The target was an Imm42 family immunity protein from Psychrobacter.

Target sequence: MQYTMNEDKTFGFQWDVDSRSNGFIYGIVQIIIGDKIYPTSLPSENHYTLTTIFGNLKSSFDEKLYCGEYNNQDFGEKKFDIEKYNNSQLDNVLYIGTSYMGSGVSESFDLDSLLLCMGYSDNIERLFYSFDYGESFSEIRYPKGTVESVIRALPTYKDLESFII

Starting design, a 72-residue minibinder: GKNRALFLLKVMLLSVKRDVKNDLKNIIQGFKDEMTEEEYEELMEDIEELVKPMEKVMKKIAKRFKEFLEKQ

Predicted starting complex, target first:
């Protein structure tokens, strides 16, 4: 089991490599947010597509896809509320791509119960997370750079390849 | 509600674009050592050329769905 975590281990990922097929590298992965782990249990078939999952997470900070608009300002201390999305209340909120995380073997429509969004407030990263596909969100706060640096530190394709025996 | 549905649609559209791009790149990456640098770069450029027009279509889908929801 490998770990990509912040210093105090309140945000990050635990993962392991299983196999490679047709350019994809498969294994297991769980996100750690505070004292929570998602998924809470791994499926009997542990074939998460790690190269896709880690690529999507990393590209969230390269392409910076916003839930609303982006106007070069912080989200600040605004209330995060997706029921007010159409009213620009989610401007400057970053979507963190979590596709295929949490299921590994189910059809993609049913698989992605994990949603991550993030806003900046001065020197704080405000992480908004849902384990129920947006029915409810919780918030945890980190020093600026925590979430971004952990995600950018996730293994590259070549790093994952080195675990194939 | 309607705003949740619109939020989820936009998030899914953003994810689809990124998933297609990254999955195609992963396939090519798995064969990088078996191709020339020129072959690799050409395929990477082709993937970017494929993905770029998707953004325009995705904006159109989101706009039409928003207009539908506003009529309800």
């Amino acid at each position: 089991m490998q770990y990509t975590m912040n210093e105090d281990k309140t945000f990050g990922f635990q993962w392991d490599v299983d196999s490679r097929s047709n350019g994809f590298i498969y294994g297991i992965v769980q996100i750690i947010i505070g004292d929570k782990i998602y998924p809470t249990s791994l499926p009997s078939e542990n074939h998460y597509t790690l190269t896709t999952i880690f690529g999507n997470l990393k590209s969230s900070f390269d392409e910076k896809l916003y839930c609303g608009e982006y106007n070069n300002q912080d989200f600040g201390e605004k209330k995060f509320d997706i029921e007010k999305y159409n009213n620009s209340q989610l401007d400057n909120v970053l979507y963190i791509g979590t596709s295929y995380m949490g299921s590994g073997v189910s059809e993609s429509f049913d698989l992605d119960s994990l949603l991550l969004c993030m806003g900046y407030s001065d020197n704080i990263e405000r992480l908004f997370y849902s384990f129920d596909y947006g029915e409810s969100f919780s918030e945890i706060r980190y020093p600026k750079g925590t979430v971004e640096s952990v995600i950018r530190a996730l293994p590259t394709y070549k790093d994952l390849e080195s675990f194939i025996i | 509600g309607k705003n949740r549905a619109l939020f989820l649609l936009k998030v899914m559209l953003l994810s689809v674009k990124r998933d297609v791009k990254n999955d195609l790149k992963n396939i090519i990456q798995g064969f990088k050592d078996e191709m020339t640098e020129e072959e690799y770069e050409e395929l990477m450029e082709d993937i970017e050329e494929l993905v770029k027009p998707m953004e325009k279509v995705m904006k159109k889908i989101a706009k039409r769905f928003k207009e539908f929801l506003e009529k309800q």

All structures and binding effects here were predicted by computer rather than measured.

The first step was K10M, in the binder's first helix. Lys10 lay against the target's Tyr85 and hydrogen-bonded to both that residue and the backbone of Cys67. The design ranked about level with the start, which was kept. Methionine still touched Tyr85 but made neither bond, suggesting that the lysine's polar tip contributed little.

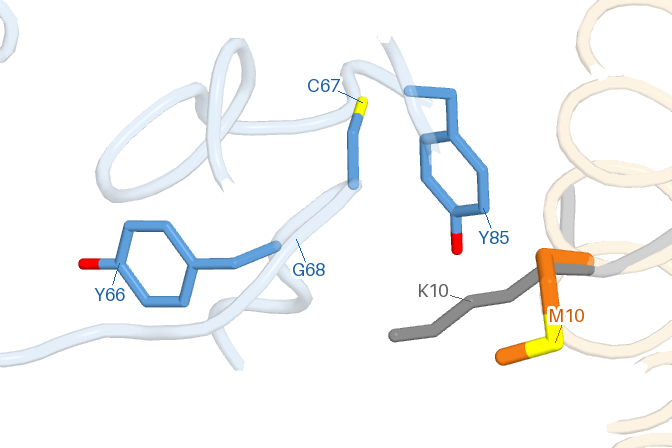
K10M near the target's Cys67 and Tyr85, with the old side chain gray, the new one orange and target residues blue. Each close-up shows one of several predicted models, with close polar atoms joined by dashes; a bond that most other predictions lack is treated as absent in the text.

Next came S15D, further along the same helix, where serine formed a hydrogen bond with the target's Tyr95. The modelled interaction got stronger, and this became the best design so far. Aspartate kept the bond and also packed against Tyr95. A carboxylate is a good acceptor for a tyrosine hydroxyl, which, together with the closer contact, may explain the gain.

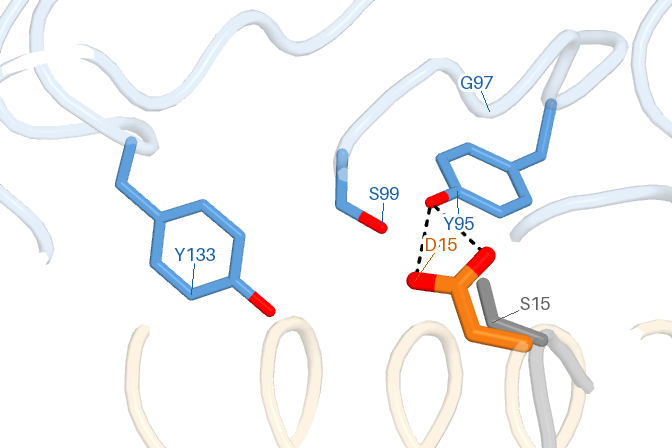
S15D with the target's Tyr95, Gly97, Ser99 and Tyr133.

On the Asp15 design, K10L replaced the lysine that reached the target's Tyr85 and Cys67 backbone. The ranking hardly moved, so lysine stayed. Like methionine, leucine gave up the hydrogen bonds and held on to Tyr85, while binder Arg18 gained a bond to the backbone of target Glu63. A hydrocarbon stretch beside the tyrosine seemed sufficient at position 10.

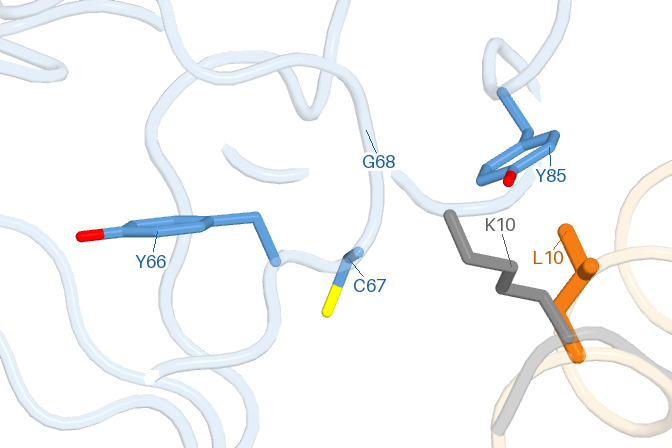
K10L beside the target's Cys67 and Tyr85.

F7H changed a first-helix phenylalanine that nestled among the target's Cys67, Ile82, Tyr85, Leu90 and Cys117. This design ranked worse and was set aside. Of those partners, histidine retained only Ile82. Its smaller, more polar ring probably suited the hydrophobic pocket poorly, and new contacts further along the helix did not compensate.

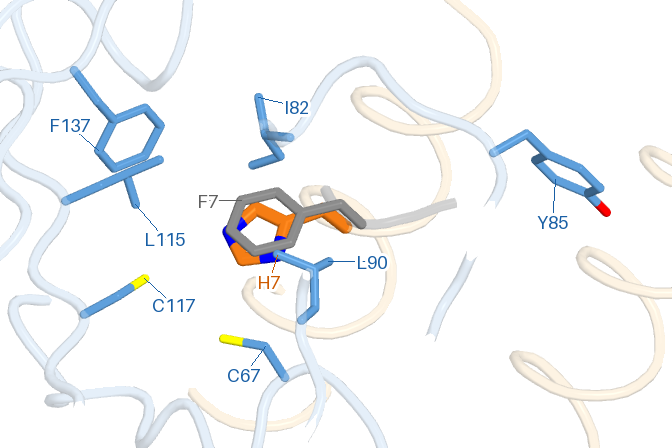
F7H among the target's Cys67, Ile82, Tyr85, Leu90 and Cys117.

In the binder's second helix, K66R altered a lysine with no consistent target contact. The modelled interaction was essentially unchanged, and the mutation was not kept. Arginine only grazed the target's Asn87, so exchanging one positive side chain for another likely had little to act on.

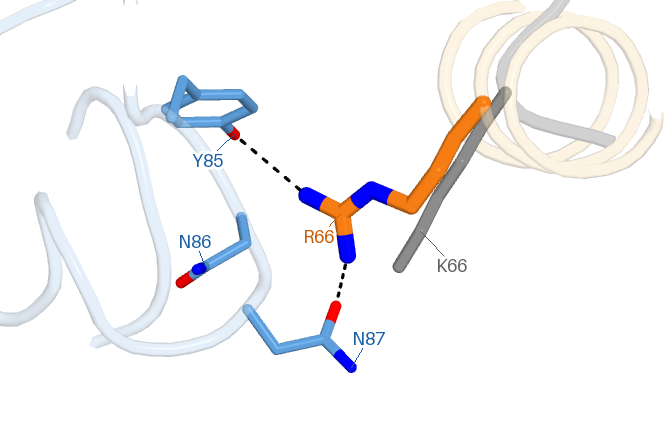
K66R near the target's Tyr85, Asn86 and Asn87.

F7Y added a hydroxyl to the ring enclosed by the target's Cys67, Ile82, Tyr85, Leu90 and Cys117. The modelled interaction got weaker, and Phe7 remained. Tyrosine preserved most of the packing, losing Cys117 and touching Phe137, but its hydroxyl found no hydrogen-bond partner on the target. Taken with histidine, this suggested that the pocket disfavored polar atoms even on an aromatic ring.

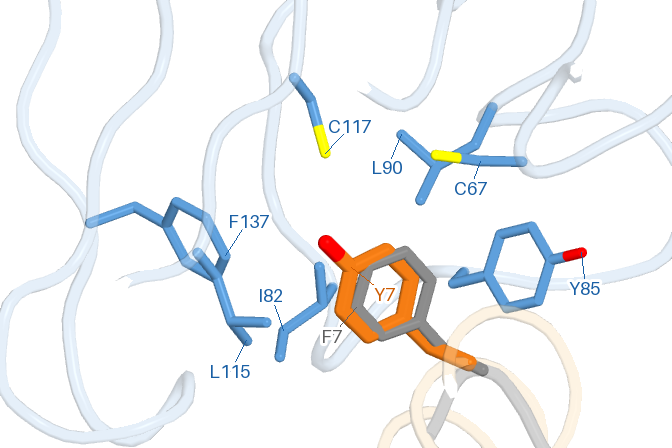
F7Y among the target's Cys67, Ile82, Tyr85, Leu90, Cys117 and Phe137.

Toward the far end of the first helix, N26S shortened an asparagine resting on the target's Phe24. The result ranked far better and took over as the best design so far. Serine kept the Phe24 contact and hydrogen-bonded to target Thr51. A turn away, binder Asn22 gained packing against Thr52 and Gly55 and a bond to Ser59. The smaller side chain may have let this whole stretch settle more snugly against the target's helix.

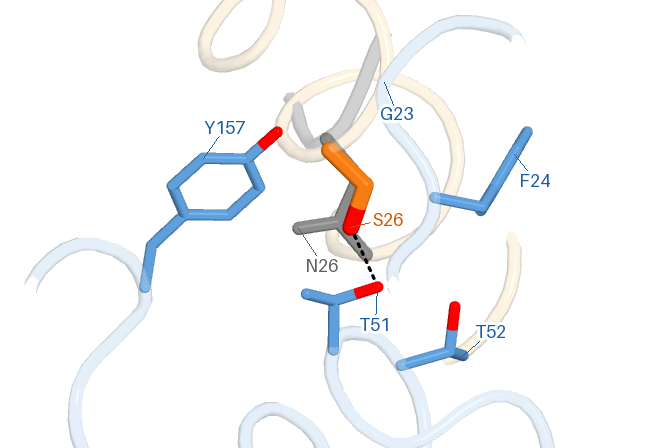
N26S with the target's Phe24, Thr51, Thr52 and Tyr157.

With Asp15 and Ser26 in place, the next step was R18V, in the middle of the first helix. Arginine lay along the target's Ser59, Ser60 and Leu65 and hydrogen-bonded to Ser60. The modelled interaction strengthened, and the mutation was carried forward. Valine gave up Ser60 but packed against Asn56, Ser59 and Leu65, and binder Lys21 gained packing on target Glu63. A compact nonpolar group plausibly fitted here more easily than a long, flexible, charged one. The gain came even though binder Lys10 lost its bond to the Cys67 backbone.

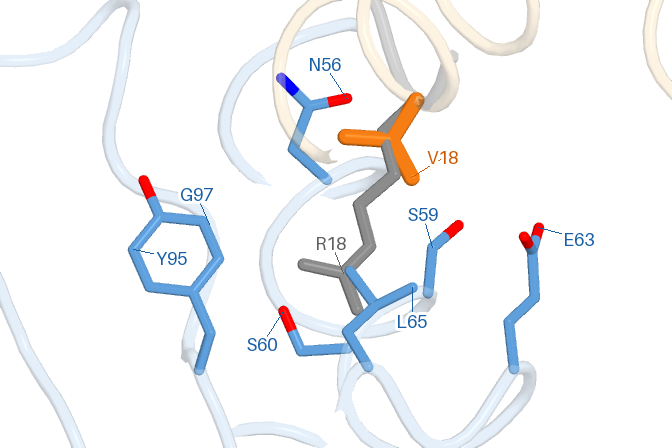
R18V with the target's Asn56, Ser59, Ser60 and Leu65.

N22A trimmed the binder asparagine that sat against the target's Thr52 and Gly55 and hydrogen-bonded to Asn56 and Ser59. The design ranked far worse than the best so far and was dropped. Alanine touched only Thr52. A methyl group cannot stand in for an amide as donor or acceptor, so the lost bonds and packing were the likely cause.

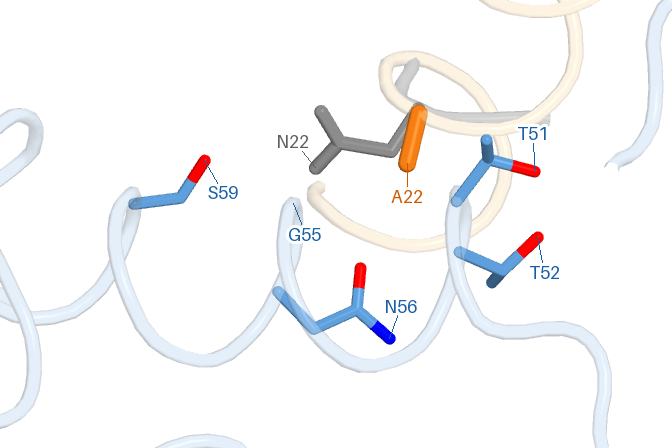
N22A facing the target's Thr52, Gly55, Asn56 and Ser59.

N22I put a branched hydrocarbon in place of the same amide, with its bonds to target Asn56 and Ser59. Here too the modelled interaction became much weaker, so Asn22 stayed. Isoleucine packed against Gly55 and Asn56 without bonding to either, and binder Asp15, Asp19 and Lys21 all lost packing contacts. Since neither a small nor a large nonpolar residue served, the site appeared to depend on the asparagine's hydrogen bonds.

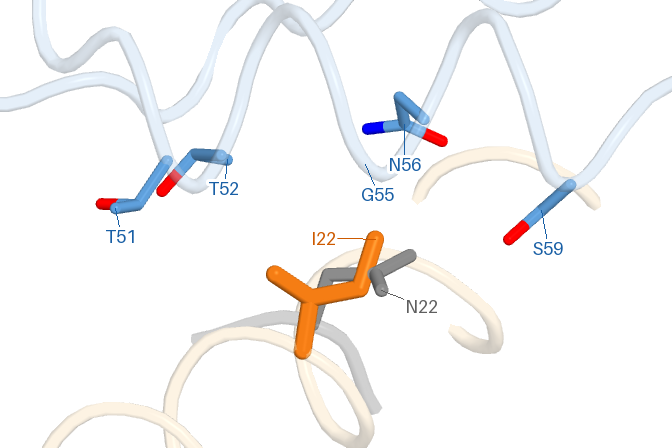
N22I facing the target's Thr52, Gly55, Asn56 and Ser59.

Near the binder's N-terminus, R4E reversed the charge of an arginine that touched the target's Ile82 and formed a salt bridge with Glu135. It ranked worse and was not adopted. Glutamate still reached Ile82, but the salt bridge was gone, and a few contacts around binder positions 21 to 23 also lapsed. Placing one acid near another probably turned an attraction into a repulsion.

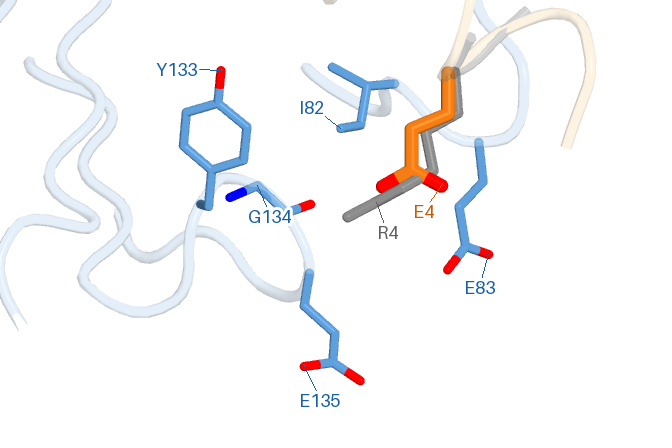
R4E near the target's Ile82 and Glu135.

K17V removed a mid-helix lysine that was paired with the target's Glu63 in a salt bridge. No real change in ranking followed, and the best design so far stood. Valine made no lasting contact with the target. The bridge seemed dispensable, perhaps because binder Lys21 also offered Glu63 a positive charge.

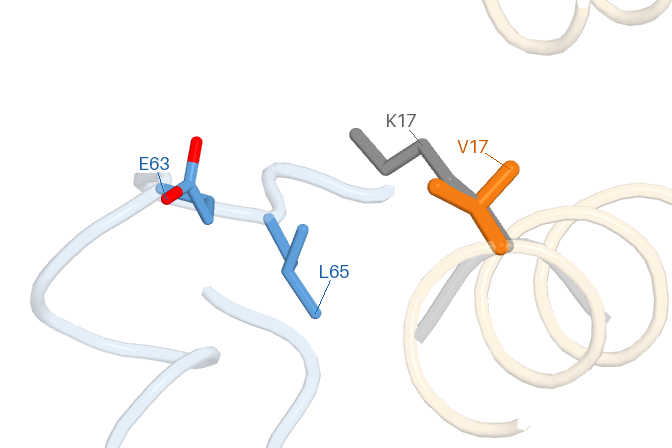
K17V near the target's Glu63 and Leu65.

I27L exchanged a first-helix isoleucine, which leaned on the target's Phe24, for its isomer. The modelled interaction held steady, and isoleucine was retained. Leucine touched Phe24 as well as the target's own Asn22. Either aliphatic shape apparently covered the aromatic ring adequately.

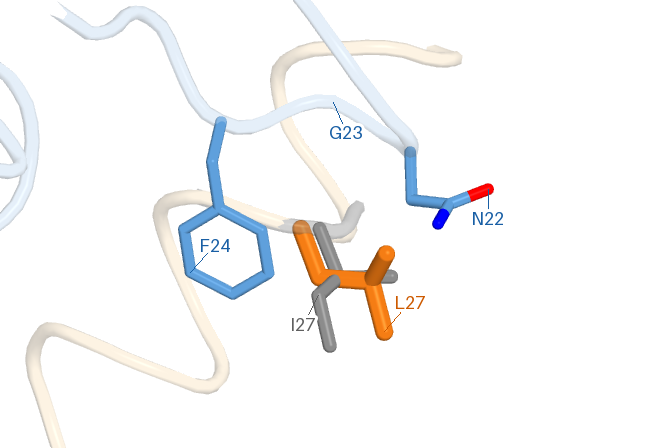
I27L beside the target's Asn22, Gly23 and Phe24.

At the start of the first helix, N3Q lengthened an asparagine that touched the target's Glu83 and hydrogen-bonded to its backbone and to Asn86. The two designs ranked much alike, so Asn3 stayed. Glutamine lost both bonds and rested against Glu83 and Tyr85 instead. At this edge of the interface, water may have competed well enough to make those bonds worth little.

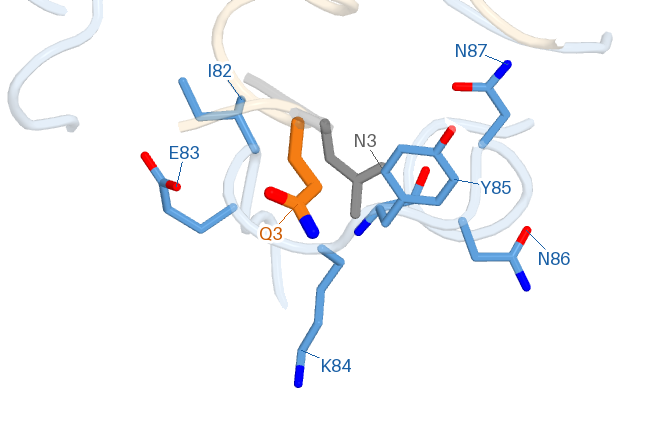
N3Q along the target's loop from Ile82 to Asn87.

K66N took the charge off the second-helix lysine, which in this design just brushed the target's Asn86. This left the modelled interaction about where it was, and the mutation was passed over. Asparagine made the same faint contact. As with arginine, the position seemed too peripheral to matter.

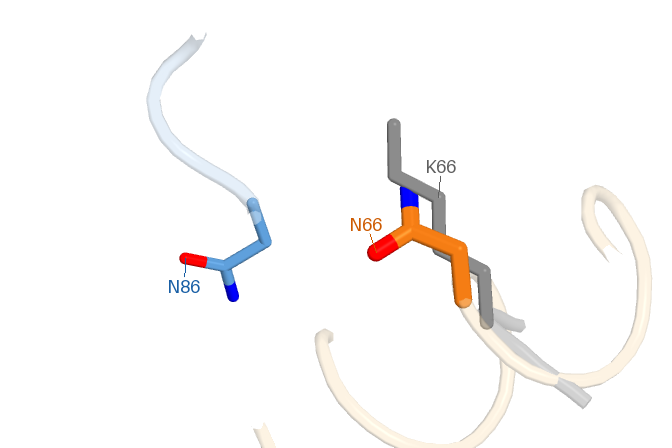
K66N near the target's Asn86.

Q29L made a nonpolar residue of the first-helix glutamine lying against the target's Tyr157. The ranking was practically the same, and glutamine was kept. Leucine also packed on Tyr157 but found no further partner, so its extra hydrophobicity apparently had little more surface to cover.

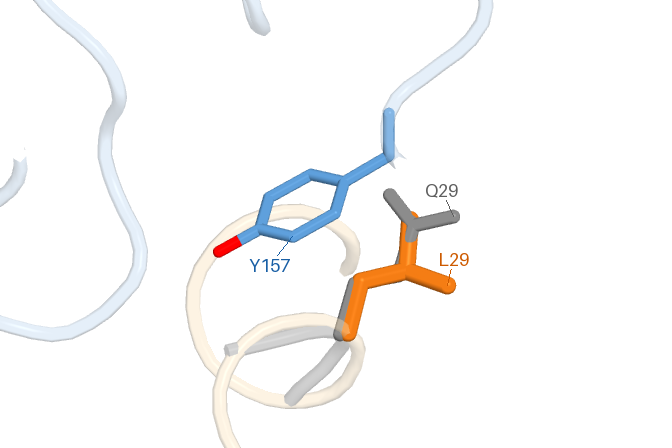
Q29L against the target's Tyr157.

S26T added a methyl group to the serine that touched the target's Phe24 and hydrogen-bonded to Thr51. The modelled interaction weakened, and Ser26 remained. Threonine packed against Phe24, Thr51 and Tyr157, but the bond to Thr51 disappeared, as did contacts from binder Asp19 and Asp23 to Tyr100 and from binder Asn22 to Thr52. Like the original asparagine, threonine may have been too bulky to let the helix seat well. Touching more residues did not mean a better fit.

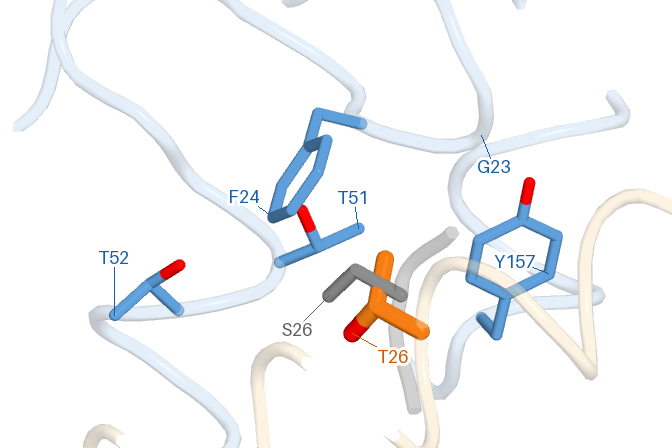
S26T with the target's Phe24, Thr51, Thr52 and Tyr157.

K21L replaced the first-helix lysine that both lay against the target's Glu63 and formed a salt bridge with it. The design ranked much worse and was discarded. Leucine made only glancing contact with Leu65. Binder Lys17 also lost its bridge to Glu63, binder Asn22 its contact with Thr52, and Ser26 its bond to Thr51. Lys21 therefore seemed to be the main partner of Glu63, and may have helped hold the neighboring turns in position.

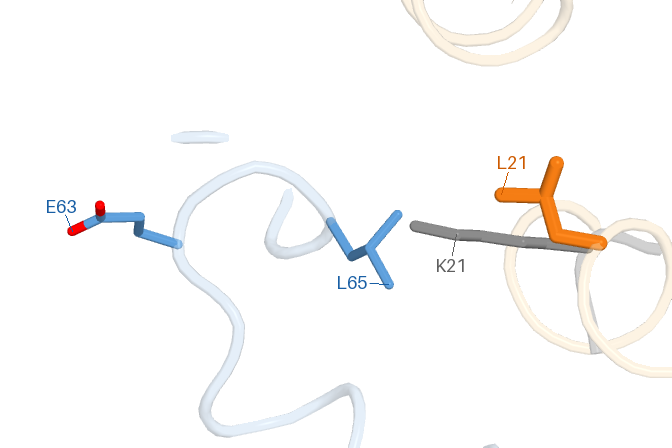
K21L near the target's Glu63 and Leu65.

R4K substituted lysine for the arginine that touched the target's Ile82 and paired with Glu135. The modelled interaction was neither clearly stronger nor weaker, so arginine stayed. Lysine kept the salt bridge and packed against Ile82 and Gly134. Set beside the glutamate result, this suggested that positive charge mattered more than which residue supplied it.

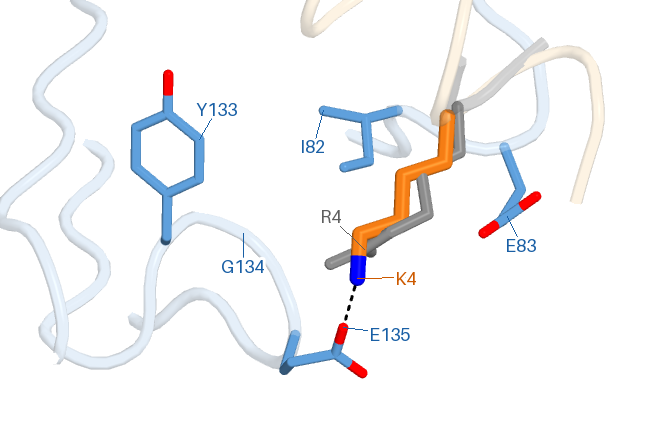
R4K near the target's Ile82, Gly134 and Glu135.

The best design overall carried S15D+R18V+N26S. It ranked far better than the start, and its interface was predicted with confidence.

Final sequence: GKNRALFLLKVMLLDVKVDVKNDLKSIIQGFKDEMTEEEYEELMEDIEELVKPMEKVMKKIAKRFKEFLEKQ

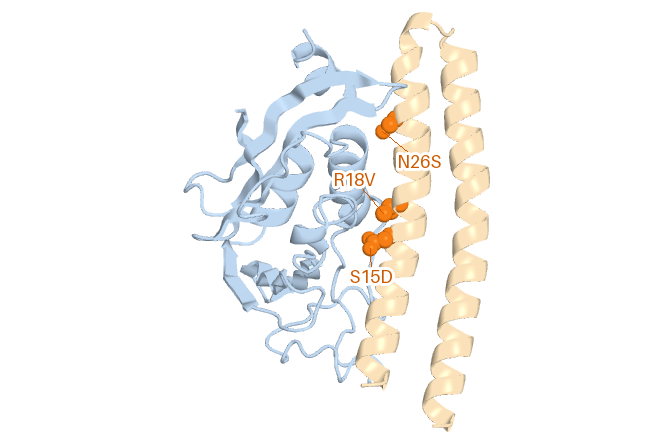
The final complex, with the target pale blue, the binder pale orange and the side chains that differ from the start as orange spheres.

For this target, the predictions favored one long binder helix with a nonpolar anchor near its start and well-matched polar groups further along. At binder position 7 they preferred phenylalanine in the pocket around the target's Ile82, Tyr85 and Leu90. They favored asparagine at 22, bonding to target Asn56 and Ser59, lysine at 21 opposite Glu63, and either positive residue at 4 opposite Glu135. The predicted gains came from aspartate at 15 beside Tyr95, compact valine at 18 against Asn56, Ser59 and Leu65, and, most markedly, small serine at 26 bonding to Thr51.

Binder positions 3, 10, 17, 27, 29 and 66 tolerated the substitutions tried, even where a hydrogen bond or salt bridge was lost. What the predictions argued against was a polar ring at 7, an acid at 4, a nonpolar replacement at 21 or 22, and a side chain bulkier than serine at 26.